Point mutations in a nanobody modelled against a FimD/PapC C-terminal domain

A phenylalanine on a loop of the target offers its ring to the nanobody, alongside strands that carry two isoleucines and a loop and strand that each add an acidic side chain. The target is a FimD/PapC C-terminal domain-containing protein from Morganellaceae. All structures and binding outcomes described here are computed rather than measured.

Target sequence: MLKGEKAFAIIRLADNSYPPFGSIISNAKGRELGIISDDGFAWLTGINPNEEIRVSWGAEQQCVAKLPNKIEPSNKILLLCEK

Starting nanobody: QVQLQESGGGLVQAGGSLRLSCAASGSTSGIIFSGWYRQAPGKEREFVAGIWGSGKIYYADSVKGRFTISRDNAKNTVYLQMNSLKPEDTAVYYCAVMAPVDDDDDDDDGGYTIYWGQGTQVTVSS

This is the structural model for those sequences.
Amino acid sequence: MLKGEKAFAIIRLADNSYPPFGSIISNAKGRELGIISDDGFAWLTGINPNEEIRVSWGAEQQCVAKLPNKIEPSNKILLLCEK
Amino acid sequence: QVQLQESGGGLVQAGGSLRLSCAASGSTSGIIFSGWYRQAPGKEREFVAGIWGSGKIYYADSVKGRFTISRDNAKNTVYLQMNSLKPEDTAVYYCAVMAPVDDDDDDDDGGYTIYWGQGTQVTVSS
Repeated sequence: MLKGEKAFAIIRLADNSYPPFGSIISNAKGRELGIISDDGFAWLTGINPNEEIRVSWGAEQQCVAKLPNKIEPSNKILLLCEK
Repeated sequence: QVQLQESGGGLVQAGGSLRLSCAASGSTSGIIFSGWYRQAPGKEREFVAGIWGSGKIYYADSVKGRFTISRDNAKNTVYLQMNSLKPEDTAVYYCAVMAPVDDDDDDDDGGYTIYWGQGTQVTVSS
């Protein structure tokens, strides 16, 4: 049922820090795709090129990132997540 | 699909203890993360504690040293032991697991999602 690609991602904030461990990652449809682990790492599934994802860790503590035009499952993706 | 049932919430005085349980049923063999989140009135849900399939455990700073997460794989149950409770711990506590999406369509359904329990209320009075 879940369509889309899979990739390992590294999520960075503008100050080069990471969202906190346990932050929830969702797509624009509200589907929860993964959880932030150590050092901003996340295993993402059900993702599509050029899609927006939202990372949330509390009230008014969210950021958004845009997935790249091409998603290669064997490579990790560095994503800049902007508040 | 995975179904989650929380229990163990209630009213307790500050300094007291509660133990929450989250029993998982259904397609539980693929669970790669189990954890607890909480939502206080007027606030968004926040991470409390989590345990990965590898056994690696993480806590939010606000609960470190007071709360302990554990897992009984034979019972597919995750526990949260909450000691030294404070009024600030008052919230609805939700169990969450990350597990494969249930496959009722074919090959493209190999992904993971987060399954949530219904929540259990913890109220800490001063």

Numbering runs sequentially along each chain, without an antibody scheme. The phenylalanine is target F21, initially met by binder F47, W52 and Y58. Target I35 lies against binder F33, M98 and I114, while target E32 and D38 form salt bridges with binder R45 and K56, respectively. Each trial mutates the running best, beginning with this design.

Trial 1 combines Y58N in CDR2 with D109A in CDR3. Judged against the running best, the pair confers essentially no change in predicted binding. N58 still rests on target F21, as the larger tyrosine does, and the previously unengaged position 109 gains a backbone hydrogen bond to target K6. Neither mutation is kept.

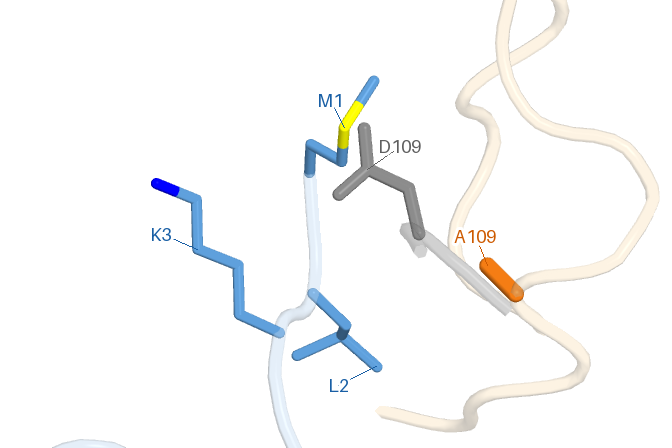
D109A near target M1, L2 and K3, with the old side chain in gray, the new one in orange and target residues in blue. In every panel, a dashed line is a polar contact in that particular model; the description keeps to bonds found in a majority of the models.

Trial 2 introduces D104L in CDR3. The predicted grip of this variant on the target tightens. Neither side chain makes a lasting target contact, and binder E44 loses its hydrogen bond to target Q62, so the contacts do not explain the gain. Removing one charge from a run of aspartates may alter the loop's preferred shape. D104L is carried forward.

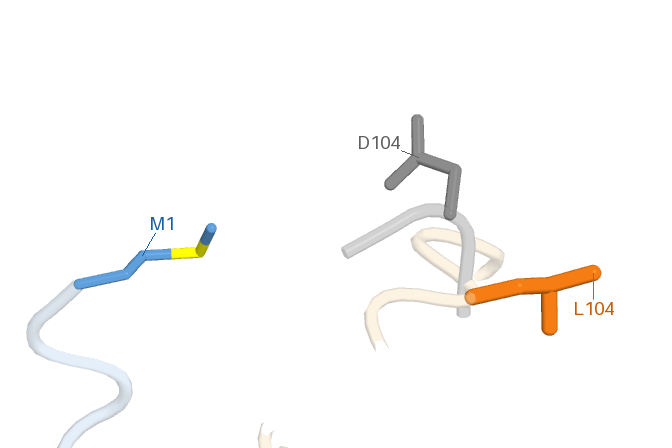
D104L shown with target M1.

Trial 3 pairs F33Y in CDR1 with Y112D in CDR3. Their predicted effect on binding is a large reduction. Y33 retains the contact with target I35 and adds target F21, while D112 preserves backbone hydrogen bonds to target R31 and T45. A hydroxyl beside nonpolar surface or the exchange of a ring for a charge could be costly, but this trial cannot separate the two. Both are discarded.

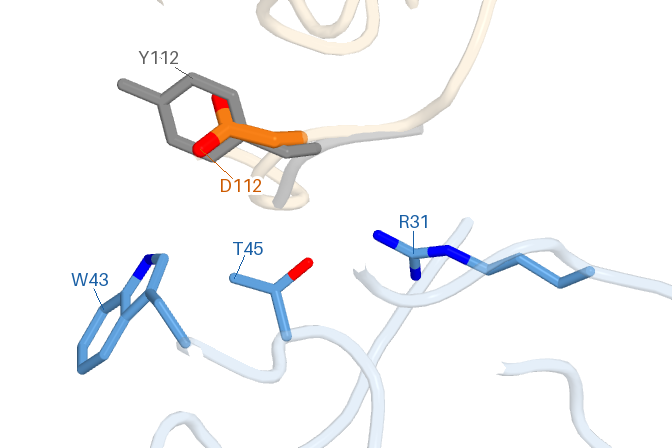
Y112D shown with target R31, W43 and T45.

Trial 4 makes K56Q and Y58D in CDR2. Judged against the running best, they confer improved binding in the model. Position 56 trades its salt bridge with target D38 for packing against that residue and hydrogen bonds to it and target S37. Binder W52 also gains a hydrogen bond to S37. D58 stays against target F21 but loses the tyrosine's packing and hydrogen bond with D38, placing a like charge nearby. The new polar network may outweigh that repulsion, although neither mutation can be credited alone. Both are carried forward.

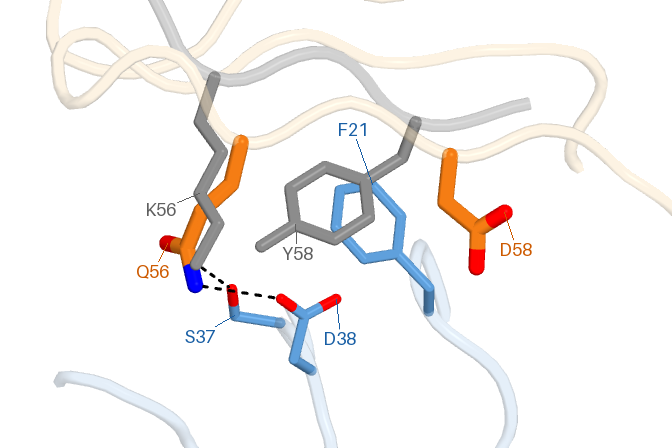
K56Q and Y58D shown with target F21, S37 and D38.

Trial 5 tests D107S in CDR3. The modelled grip neither tightens nor loosens appreciably. The aspartate has no consistent partner, and the serine only grazes target K3. Binder D109 gains a backbone hydrogen bond to target K6, a contact that again comes without evident benefit. The mutation is not kept.

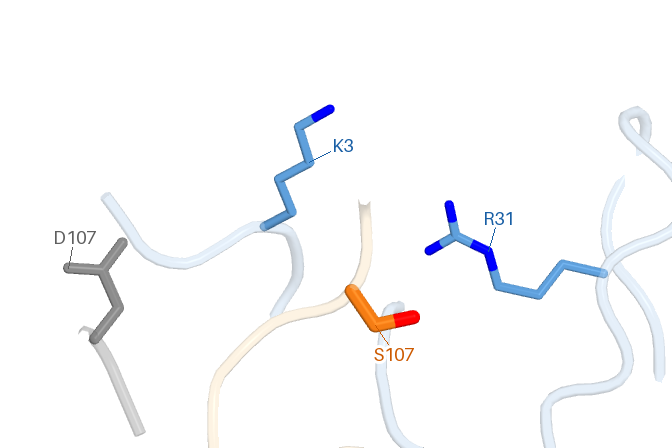
D107S near target K3 and R31, with the old binder superimposed on the new pose.

Trial 6 places G50L in CDR2. Its computed effect on binding is about neutral. Leucine packs against target F21, which glycine scarcely reaches, and new contacts appear with target A59, W43 and the backbone of E32. However, the salt bridge from binder R45 and both hydrogen bonds to target S37 disappear, suggesting that gains and losses cancel. Glycine stays.

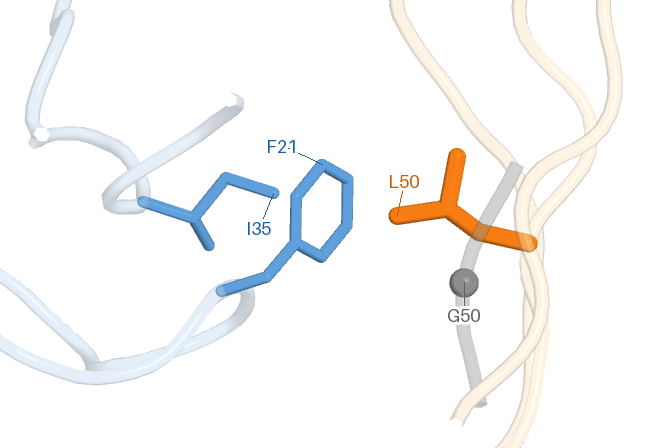
G50L shown with target F21 and I35.

Trial 7 tries G50F at the same position. Judged against the running best, it confers greatly diminished predicted binding. The variant cannot be placed reliably on the target, so its contacts are unknown. The space beside target F21 plausibly accommodates a leucine but not a larger, rigid ring. The mutation is rejected.

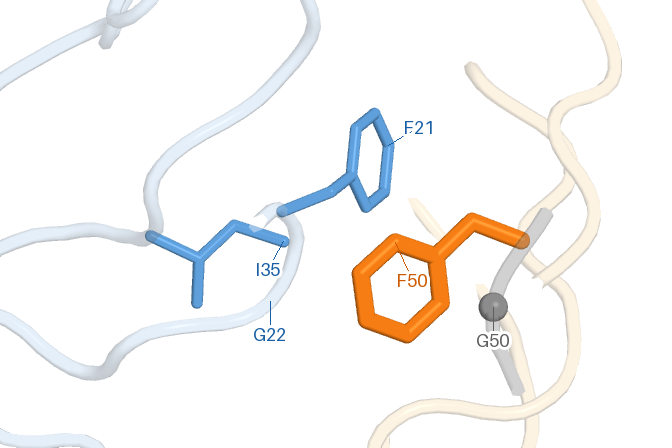
G50F shown with target F21, G22 and I35.

Trial 8 makes Y112R in CDR3. The predicted grip on the target loosens sharply. Both residues form a backbone hydrogen bond to target T45, leaving the loss unexplained by contacts. Tyrosine may support the conformation of CDR3 in a way that a flexible, charged side chain does not. Y112 stays.

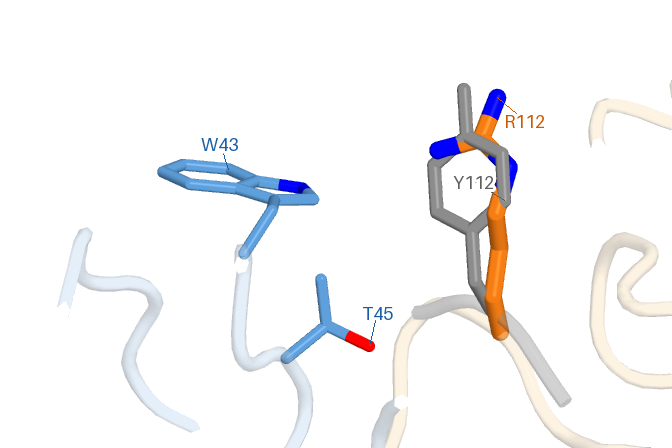
Y112R shown with target W43 and T45.

Trial 9 combines F33Y in CDR1 with G50R in CDR2. The expected effect on binding is a large reduction. The original residues lie against target I35 and just within reach of target F21, respectively, whereas the variant has no dependable binding geometry. Burying a long, charged side chain by this nonpolar patch is a plausible cause, though the tyrosine may contribute. Neither is kept.

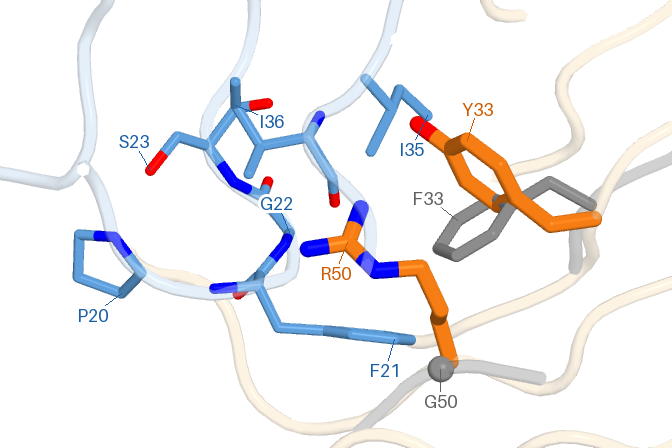
F33Y and G50R superimposed on the earlier design's pose, near target F21, G22, I35 and I36.

Trial 10 introduces Q56F in CDR2. Judged against the running best, it confers diminished binding in the model. Phenylalanine lies against target F21 and D38 but cannot reproduce glutamine's hydrogen bonds to target S37 and D38. Binder F33 now reaches F21, and binder D58 is no longer close to D38, yet these changes do not compensate. This polar edge seems poorly suited to a nonpolar ring at position 56. Glutamine is retained.

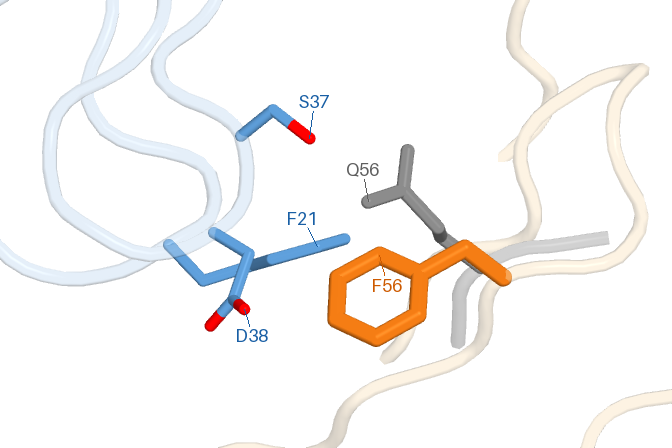
Q56F shown with target F21, S37 and D38.

Trial 11 makes W52F in CDR2. The predicted grip of the variant tightens. The smaller ring keeps tryptophan's packing with target F21, I35 and S37 and adds target I36. The hydrogen bond from position 52 to S37 is lost, as are those from binder Q56 to target S37 and D38. A closer fit against the strand appears to be worth more than these polar contacts. W52F is carried forward.

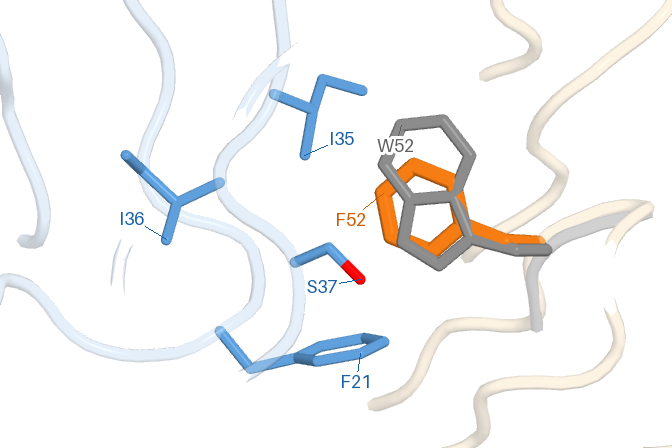
W52F shown with target F21, I35, I36 and S37.

Trial 12 pairs F33I in CDR1 with D109V in CDR3. Their computed effect on binding is a severe reduction. In the running best, F33 covers target I35 and D109 has no stable partner, while the variant yields no trustworthy arrangement to compare. A branched side chain may substitute poorly for the flat ring, but a contribution from valine cannot be excluded. Both are dropped.

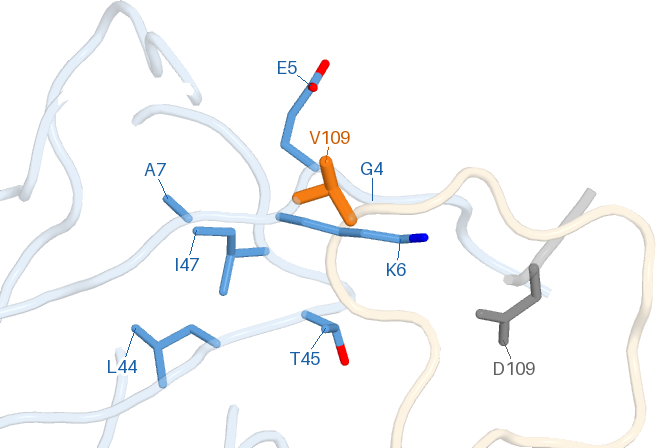
D109V superimposed on the earlier design's pose, near target E5, K6, A7 and T45.

Trial 13 tests D106Y in CDR3. Judged against the running best, it confers little or no change in predicted binding. Tyrosine reaches target M1 and L2, where aspartate makes no regular contact. Chain ends are often mobile, which may be why this added packing counts for so little. The mutation is not adopted.

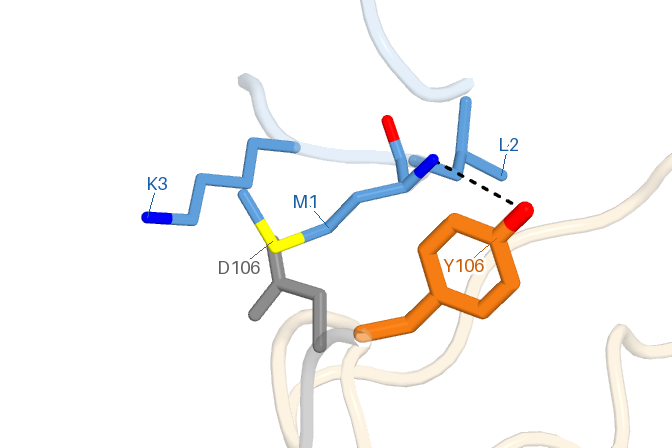
D106Y shown with target M1, L2 and K3.

Trial 14 examines F33Y alone. The modelled grip on the target loosens. Both rings sit against target I35, so the contacts show no cause, but the added hydroxyl may shed water without finding a partner. The larger losses in trials 3 and 9 suggest further costs from Y112D and G50R, although those trials use different backgrounds. F33 stays.

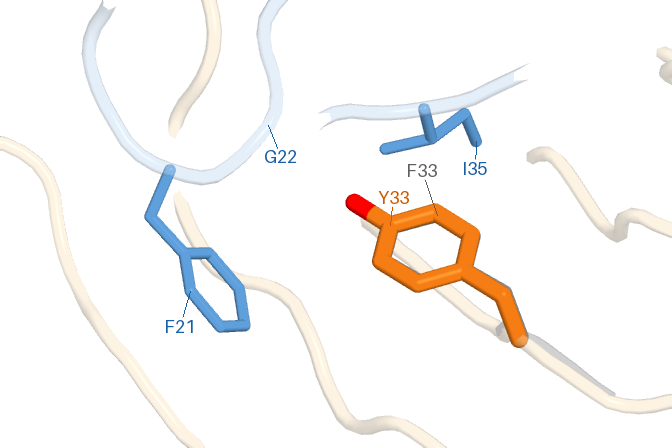
F33Y shown with target F21, G22 and I35.

Trial 15 puts F33R at the same CDR1 position. The predicted effect on binding is a large reduction. With the ring that covers target I35 replaced, the nanobody finds no convincing placement. A charge is probably even harder to accommodate against isoleucine than a hydroxyl. The mutation is rejected.

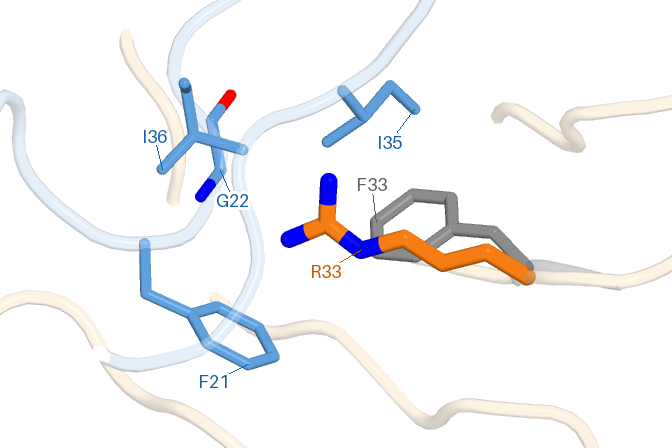
F33R superimposed on the earlier design's pose, near target F21, G22, I35 and I36.

Trial 16 makes D58H in CDR2. Judged against the running best, it confers diminished predicted binding. Histidine maintains contact with target F21 and replaces the like-charge pairing with a hydrogen bond to target D38, to which binder Q56 also bonds again. Meanwhile, binder F52 loses target I36 and Q56 loses its packing with F21. As in trial 11, packing seems to matter more here than hydrogen bonding. D58 is retained.

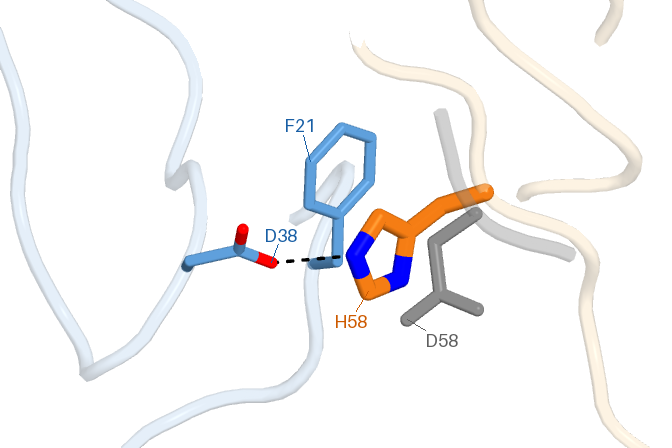
D58H shown with target F21 and D38.

Trial 17 combines G110A and Y112W in CDR3. The predicted grip loosens greatly. Position 110 goes from brushing target K6 to resting on target L2. W112 packs against target W43 and T45, keeping the backbone hydrogen bond to T45 but not that to target R31. Binder Y37 and I114 lose their packing with target G22 and I24, respectively, so the added bulk may displace the nanobody from the central site. The two effects cannot be separated, and neither mutation is kept.

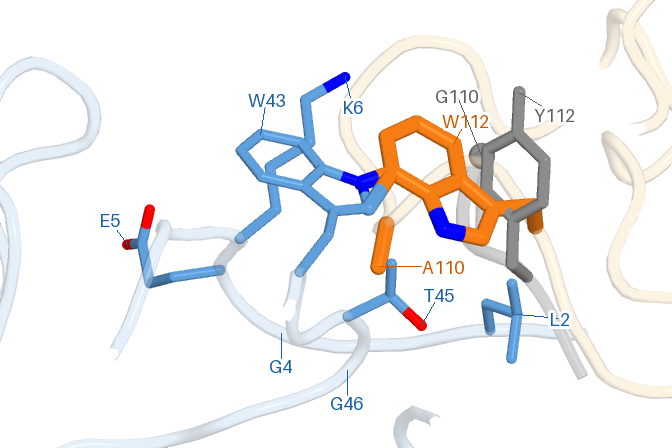
Y112W and G110A shown with target L2, K6, W43 and T45.

The overall best is the design from trial 11, which carries W52F, K56Q, Y58D and D104L. It is predicted to bind far better than the starting nanobody, and its interface is modelled with confidence.

Final nanobody: QVQLQESGGGLVQAGGSLRLSCAASGSTSGIIFSGWYRQAPGKEREFVAGIFGSGQIDYADSVKGRFTISRDNAKNTVYLQMNSLKPEDTAVYYCAVMAPVDDLDDDDDGGYTIYWGQGTQVTVSS

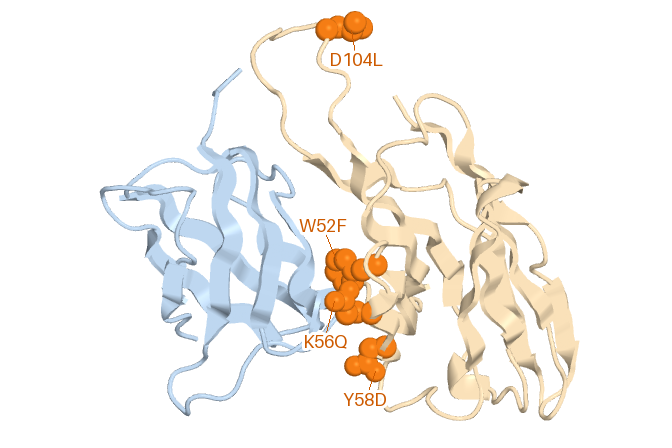
The whole final complex, with the target in pale blue, the binder in pale orange and side chains that differ from the start as orange spheres.

The predictions favor a binder that fits closely around target F21 and I35. Phenylalanine is the preferred residue among those tried at binder position 33, against I35, and at position 52, where it spans target F21 and I35 to S37. Binder Y37, F47, M98, I114 and W116 complete the cover over target F21, G22, I24 and I35, while binder R45 and W116 make polar contacts with target E32, although none of these binder positions is varied. Beside target D38, the favored combination is binder Q56 with D58, despite the like charge. In CDR3, the predictions favor tyrosine at 112, whose backbone bonds to target R31 and T45, and leucine over aspartate at 104.

They disfavor a hydroxyl or a positive charge at binder position 33, phenylalanine at 50 or 56, histidine at 58 and arginine at 112. Extra contacts with the target's N-terminal residues bring no evident predicted gain, and added hydrogen bonds appear not to repay a loss of packing around target F21 and I36.